Redesigning a nanobody against the exodeoxyribonuclease 7 small subunit

The target is the bacterial exodeoxyribonuclease 7 small subunit: MAKETFEKALSGLEKAVENLEKEDLSLEEALRWFEQGVERLALCRKALQEAENKIEVLLKERNGHFKTRAFDTDTGDRES

The starting nanobody, numbered sequentially along the chain, is: QVQLVESGGGLVQAGGSLRLSCAASGRTDIGYYIGWFRQAQGKEREFVATISPMVPRTYYTNSVKGRFTISRDDATNTVYLQMNSLKPEDTAIYYCAAFDLDNVPNPDSPEDYDYWGQGTQVTVSS

Backbone model:
Amino acid sequence: MAKETFEKALSGLEKAVENLEKEDLSLEEALRWFEQGVERLALCRKALQEAENKIEVLLKERNGHFKTRAFDTDTGDRES
Amino acid sequence: QVQLVESGGGLVQAGGSLRLSCAASGRTDIGYYIGWFRQAQGKEREFVATISPMVPRTYYTNSVKGRFTISRDDATNTVYLQMNSLKPEDTAIYYCAAFDLDNVPNPDSPEDYDYWGQGTQVTVSS
């Protein structure tokens, strides 16, 4: 669901960019393509954020369900 | 992927108002441009108004600017067309339409819309 939404929005964004790159584009045409591209970009970002949130939830549930000895895992602390 | 169902049509006197509704169901997690087209008897289907999915941005044909307002309720996945100061020339079947995200069609071109409702009749008596 989120993957399909992202792929559709990205495809529409790519088409908008292709049209914006045309050399004989009027200002009104450019604004219309840009407006549609902005819509698709916003949806791409939303879909990615929702996927990232879901991954973080799944990782927290995995860490809560399994207490295996992973030598490289620091629970509760992140070090840069 | 999306199904569209119009409602709210009917008979109204000139100068009156109607509100059309377009309820979207099915795959609604995808943002769609959703718009209204109308077809008078013996004429081609013409653009009325469209609303974009994210900003949103609205688009109107010149003959309805100032009289019609398109809006969306994301909680119910419903798009509305508020039609005020109705004229006999507004008499038509009104269709809700939406287009696929992987295309960037013109909002005012009916050939670019992928999904259509069955239509609702609006009749404005003089």
């Amino acid at each position: 669901m989120a993957k399909e939404t992202f792929e559709k929005a990205l495809s529409g964004l790519e088409k908008a960019v292709e049209n914006l790159e045309k050399e004989d584009l009027s200002l009104e045409e450019a604004l219309r393509w840009f407006e549609q591209g902005v819509e698709r970009l916003a949806l791409c970002r939303k879909a990615l954020q929702e996927a990232e949130n879901k991954i973080e939830v799944l990782l927290k549930e995995r860490n809560g369900h399994f207490k295996t000895r992973a030598f490289d895992t620091d629970t509760g602390d992140r070090e840069s | 992927q999306v199904q569209l169902v119009e409602s709210g049509g009917g008979l109204v006197q000139a100068g009156g108002s109607l509100r059309l509704s377009c309820a979207a169901s099915g795959r609604t997690d995808i943002g769609y441009y959703i718009g209204w087209f109308r077809q008078a008897q013996g004429k081609e289907r013409e653009f009325v108004a469209t609303i974009s999915p994210m900003v949103p941005r609205t688009y109107y044909t010149n003959s309805v600017k100032g009289r019609f307002t398109i809006s969306r309720d994301d909680a119910t996945n419903t798009v509305y067309l508020q039609m005020n100061s109705l004229k006999p020339e507004d008499t038509a079947i009104y269709y809700c339409a939406a287009f696929d995200l992987d295309n960037v069609p013109n909002p005012d071109s009916p050939e670019d819309y992928d999904y259509w409702g069955q239509g609702t009749q609006v009749t404005v008596s003089s």

All structures and binding outcomes here are computed, and none has been measured in an experiment.

The first design combines I30V, S52R and Y59F, and is predicted to bind more weakly than the start, which remains the baseline. Originally, Ile30 rests against target Thr5 and Lys8, while Ser52 and Tyr59 hydrogen-bond to target Glu39 and Glu35. Both hydroxyls are now gone, but with no reliable pose the individual effects are unclear.

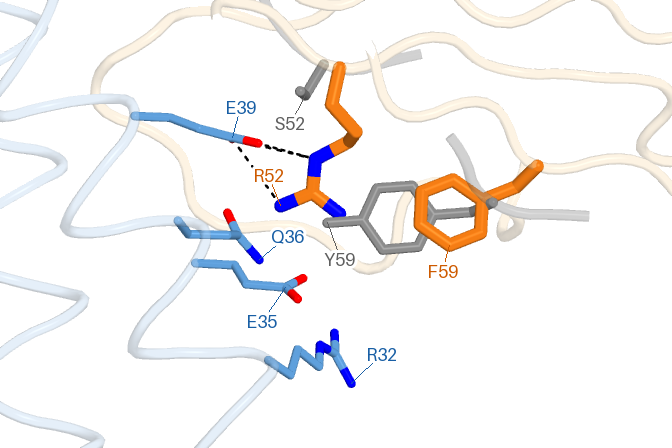
S52R and Y59F near target Glu35 and Glu39, with old side chains gray, new ones orange and target residues blue. Dashes in these pictures mark polar contacts in a single prediction; the discussion ignores those that don't recur across predictions.

The binder is altered by Y59N, and its predicted grip loosens. No convincing pose emerges. Asparagine can hydrogen-bond, but is probably too short to reach target Glu35 from this CDR2 position.

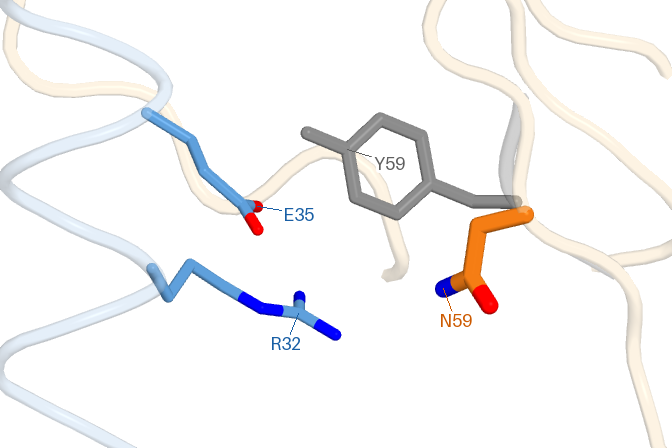
Y59N with target Arg32 and Glu35.

With D29S and V55D, the modelled interaction suffers. In the baseline, Asp29 touches target Met1 and hydrogen-bonds to Thr5, while Val55 lies against target Glu39. An aspartate beside that glutamate could be repelled, though the uncertain pose and paired replacements leave this a guess.

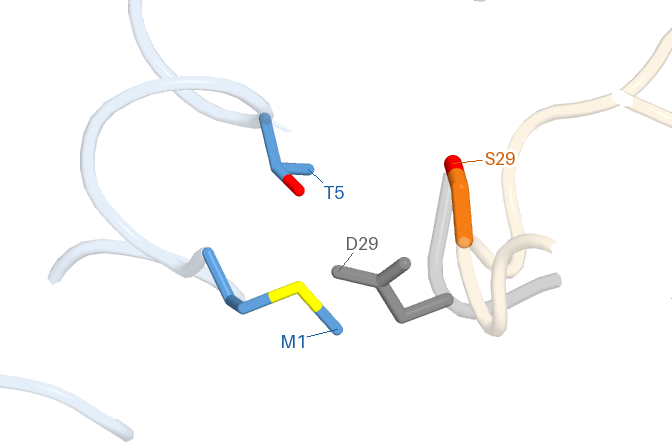
D29S with target Met1 and Thr5.

Basically, D112Y leaves predicted binding about where it is. Neither side chain at this CDR3 position keeps steady contact with the target. The binder's Asp102 loses a backbone hydrogen bond to target Lys15 at no evident cost, and the replacement is not kept.

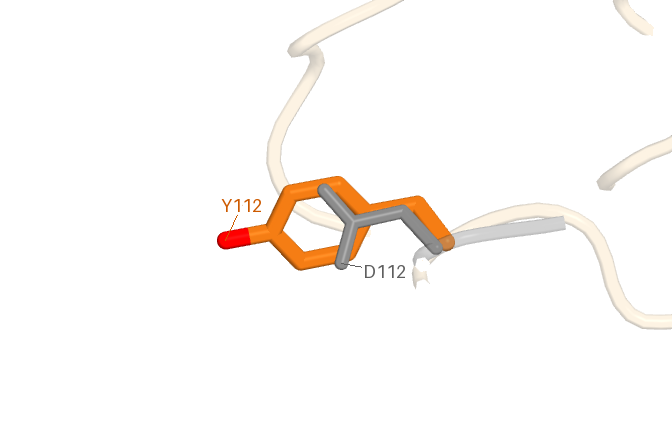
D112Y, with no target residue near enough to draw.

For the complex, V55Y, D100E and P105D together are predicted to enhance affinity, making this the new baseline. Tyr55 gives up valine's backbone hydrogen bond to target Glu39 but spreads across Val38, Glu39 and Ala42. Glu100 preserves the salt bridge to target Lys8, and Asp105 the backbone bond to target Gln36. The added nonpolar contact may help, although all three replacements share the credit.

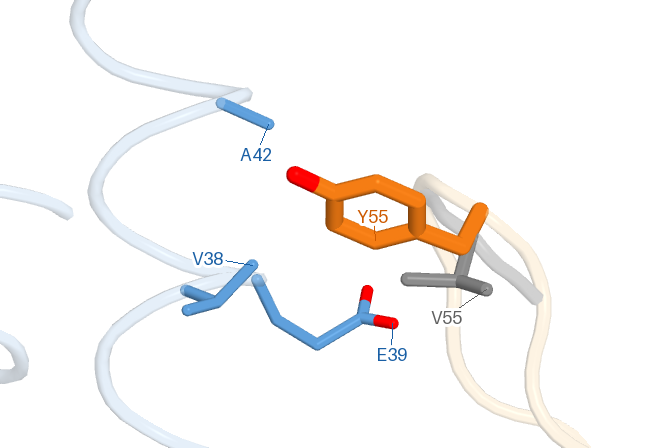
V55Y with target Val38, Glu39 and Ala42.

A change is made in CDR1: Y33R. The predicted outcome is a large decline. Tyr33 only grazes target Gln36, Glu39 and Arg40, yet the variant has no dependable pose. A positive charge near Arg40 may be unwelcome, or the ring may support the binder's own loops.

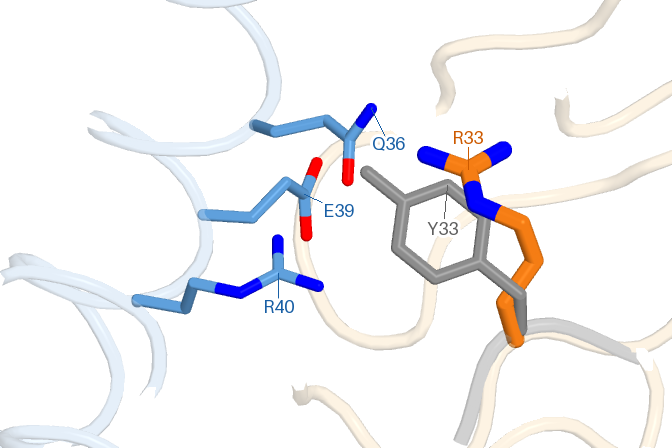
Y33R with target Gln36, Glu39 and Arg40.

With N103W and V104F in CDR3, the binder is expected to bind more weakly than the baseline. Asn103 touches target Lys15 and makes a backbone hydrogen bond to Arg40, and Val104 nestles among target Lys15, Ala16, Trp33 and Gln36. Two large rings may overcrowd this spot, but the model cannot place the variant with confidence.

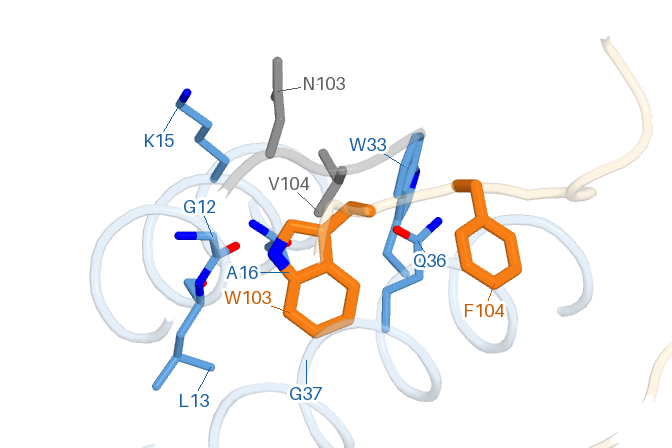
N103W and V104F with target Lys15, Ala16, Trp33 and Gln36.

Altering the binder by R57I and D105F tightens its predicted grip, and both are carried forward. Ile57 lies against target Glu35 as arginine did. Phe105 keeps the backbone bond to target Gln36 and now packs against that residue too. The binder's Tyr33 gains packing and a hydrogen bond with target Arg40, while its Leu101 and Asp102 lose contacts with target Leu43 and Lys15. Extra buried surface plausibly outweighs those losses, though neither replacement is tested alone.

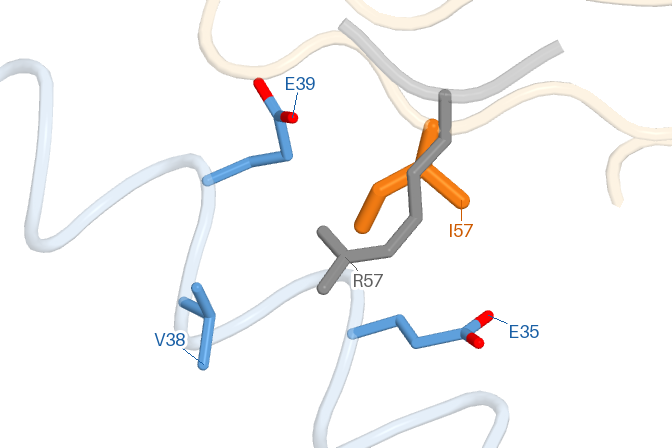
R57I with target Glu35, Val38 and Glu39.

The computed interaction suffers with F99G. Phe99 only brushes target Arg40, and glycine makes no lasting contact, but the pose shifts. Despite some new packing on target Glu35 and Glu39, binder residues Arg27, Ile30 and Tyr33 lose contacts with target Glu4, Lys8 and Arg40, respectively. The ring probably helps hold the loops in place.

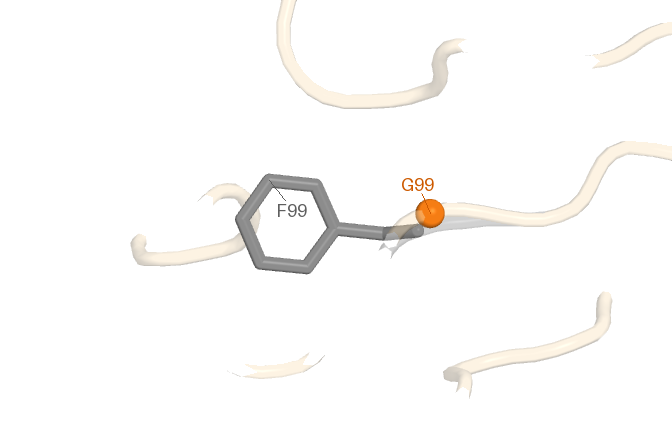
F99G, with no target residue near enough to draw.

The pair Y33K and F99T pushes predicted binding sharply downward, leaving no trustworthy pose. Lysine replaces the tyrosine that bonds to target Arg40 with a like charge, and threonine removes the ring at 99. Either could be responsible, as both positions have already proved sensitive.

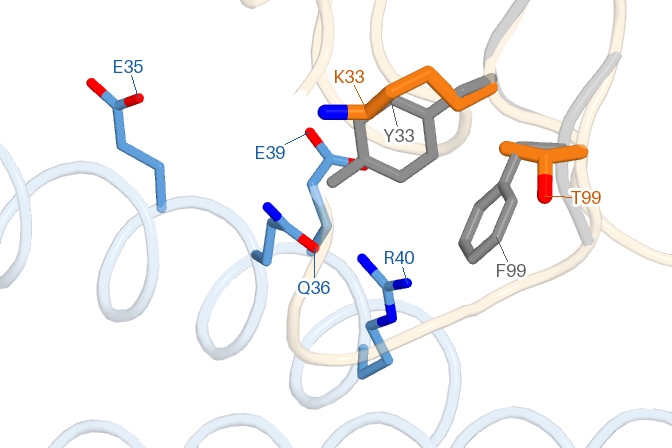
Y33K and F99T with target Gln36, Glu39 and Arg40.

Together, F99Y, V104T and P107K are predicted to reduce affinity greatly, and the pose is uncertain. Tyr99 adds a hydroxyl near target Arg40, Thr104 brings another into valine's niche by target Trp33, and Lys107 puts a positive charge where proline skims target Arg32. Their effects cannot be separated.

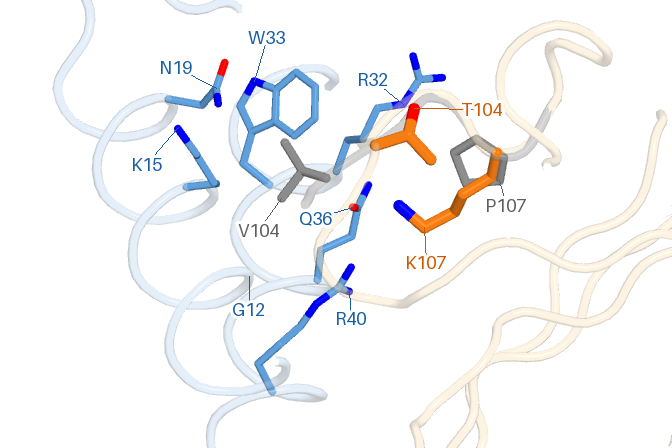
V104T and P107K with target Lys15, Arg32, Trp33 and Gln36.

Three replacements are made: P53S, Y55M and E100F. The modelled outcome is a steep decline. Ser53 gains hydrogen bonds to target Glu39, but Met55 keeps Val38 without reaching Ala42. Phe100 gives up the salt bridge to target Lys8 and hardly meets Arg40, and the binder's Ile30 also leaves Lys8. Losing that charge pair is a plausible cause, as is freeing the backbone that Pro53 restrained.

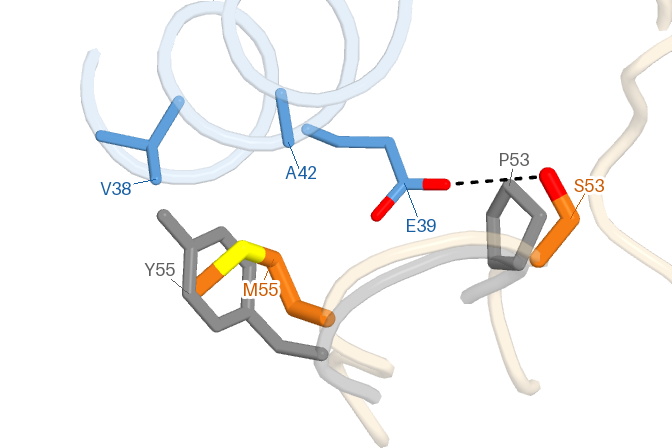
Y55M and P53S with target Val38, Glu39 and Ala42.

The design with S52F and P107L is predicted to bind far more weakly than the baseline. Phe52 touches target Glu35, Gln36 and Glu39, and Leu107 leans on target Arg32, but serine's hydrogen bond to Glu39 is gone. The extra packing may be poor compensation for covering a carboxylate without a polar partner.

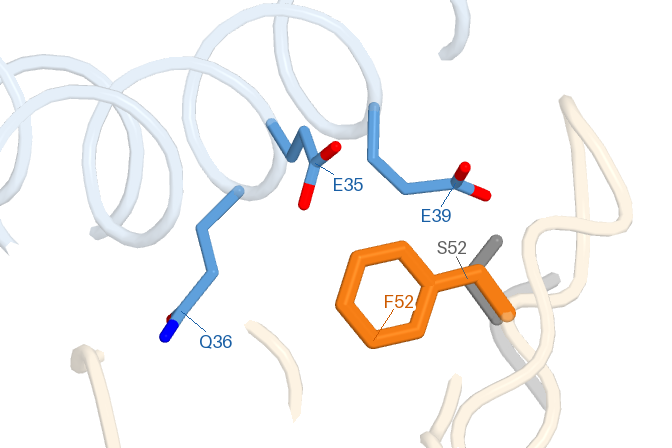
S52F with target Glu35, Gln36 and Glu39.

Altered by V104S, the binder has a looser predicted grip. Of valine's partners on the target, Lys15, Ala16, Trp33 and Gln36, serine keeps only Trp33, and the binder's Tyr33 stops packing against target Arg40. Serine seems too small to fill the niche.

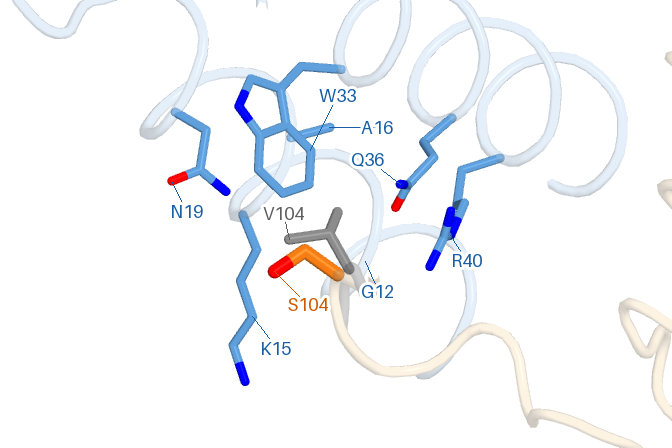
V104S with target Lys15, Ala16, Trp33 and Gln36.

The predicted interaction benefits from Y55L, which joins the baseline. Leucine retains tyrosine's contacts with target Val38 and Ala42 and the backbone bond to Glu39 seen in the current baseline, and adds packing against Glu39. The binder's Pro53, Met54 and Leu101 gain contacts with target Glu39, Lys46 and Lys8, respectively, though Met54 stops packing on Glu39. A compact, branched side chain apparently seats CDR2 better.

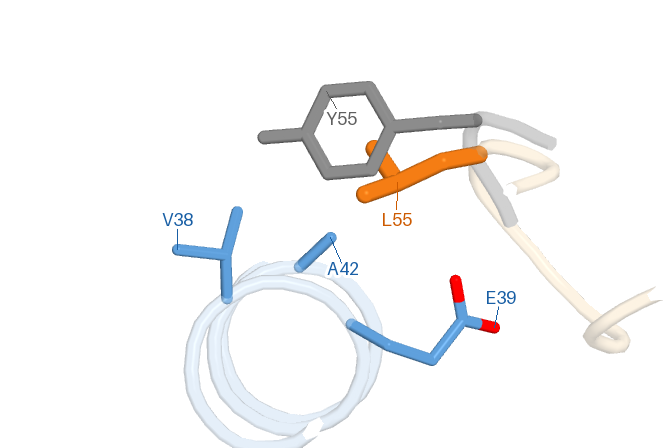
Y55L with target Val38, Glu39 and Ala42.

Basically, V104A drives predicted binding far down. Alanine still reaches target Lys15 and Trp33 but loses Ala16 and Gln36, and the binder's Leu55 and Leu101 slip off target Ala42 and Lys8. Being nonpolar is apparently not enough, and valine's size matters. The contacts do not explain why the drop is steeper than with serine in the earlier baseline.

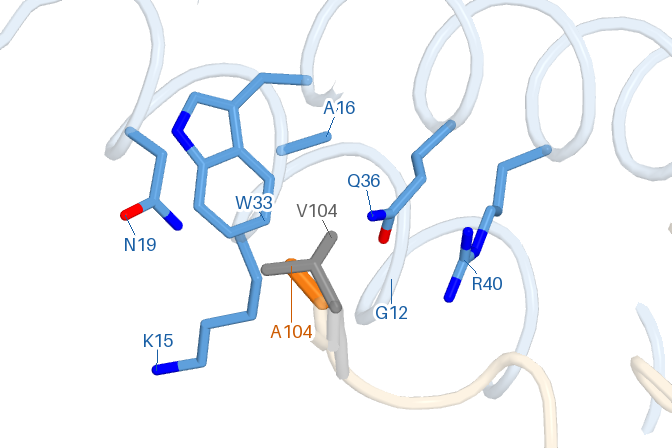
V104A with target Lys15, Ala16, Trp33 and Gln36.

For the complex, S52T with D102F is computed to be strongly affinity-reducing. Thr52 preserves serine's contacts with target Glu39. Phe102 still lies against target Lys8 but loses aspartate's salt bridge to it and the backbone bond to Ser11. That makes position 102 the likelier cause, although threonine's added methyl could contribute.

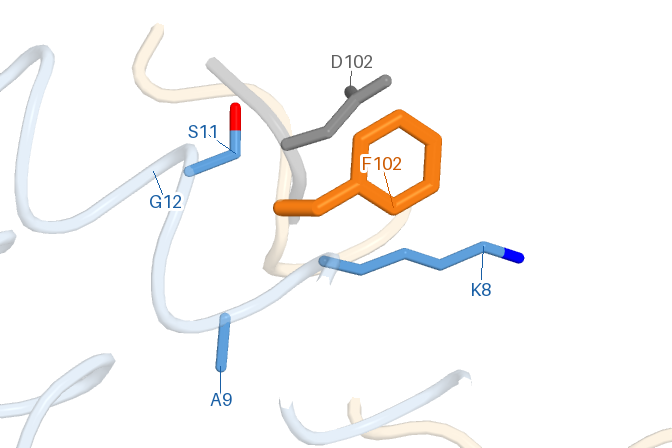
D102F with target Lys8, Ser11 and Gly12.

The binder receives P53H and D102Q, and the predicted outcome is a large decline. His53 trades packing on target Glu39 for a backbone hydrogen bond. Gln102 keeps the bond to target Ser11 and adds one to Gly12, but cannot form a salt bridge with Lys8, which now lies close to the binder's positive Arg27. Neutral hydrogen bonds seem a poor substitute for the charge, though losing the proline may also matter.

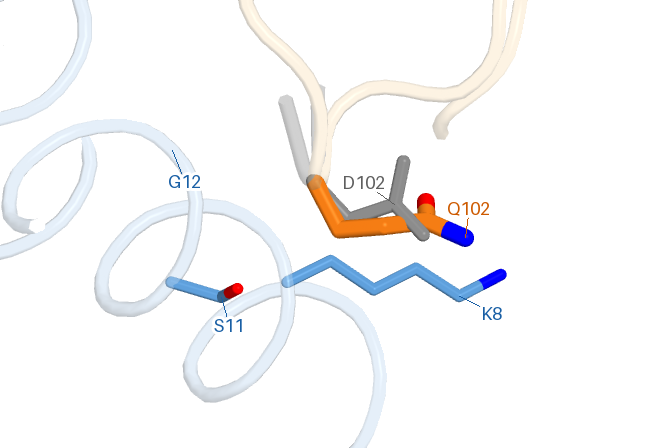
D102Q with target Lys8, Ser11 and Gly12.

The best design overall carries V55L, R57I, D100E and P105F relative to the start. It is predicted to bind far better than the starting nanobody, with moderate confidence in the modelled interface.

Its sequence is: QVQLVESGGGLVQAGGSLRLSCAASGRTDIGYYIGWFRQAQGKEREFVATISPMLPITYYTNSVKGRFTISRDDATNTVYLQMNSLKPEDTAIYYCAAFELDNVFNPDSPEDYDYWGQGTQVTVSS

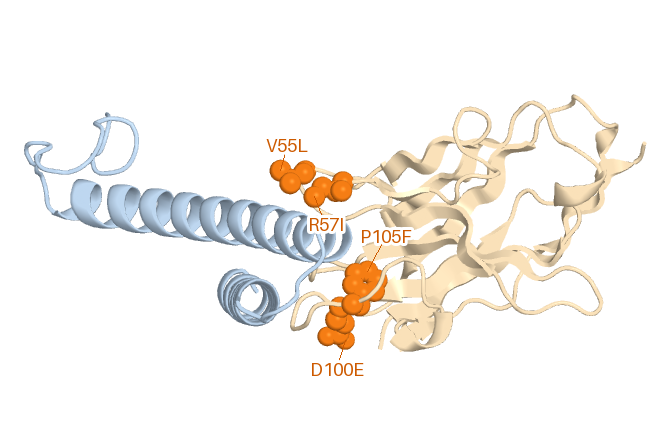
The final complex, with the target pale blue, the binder pale orange and side chains that differ from the start as orange spheres.

The predictions favor a binder that combines fitted nonpolar side chains with specific polar partners. Leucine at 55 suits target Val38 and Ala42, and valine at 104 suits the niche formed by target Lys15, Ala16, Trp33 and Gln36. Ile57 and Phe105 are favored as a pair, against target Glu35 and Gln36. Acidic side chains at 100 and 102 pair with target Lys8, while Ser52, Tyr59 and Tyr33 hydrogen-bond to target Glu39, Glu35 and Arg40. Phe99 appears worth keeping for support.

The predictions argue against shrinking Val104, shortening Tyr59, removing the ring at 99 or placing a positive charge at 33. Less certainly, because these replacements come only in combinations, they also disfavor bulk at 52, 103 and 104, neutralizing 100 or 102, and replacing the prolines at 53 and 107.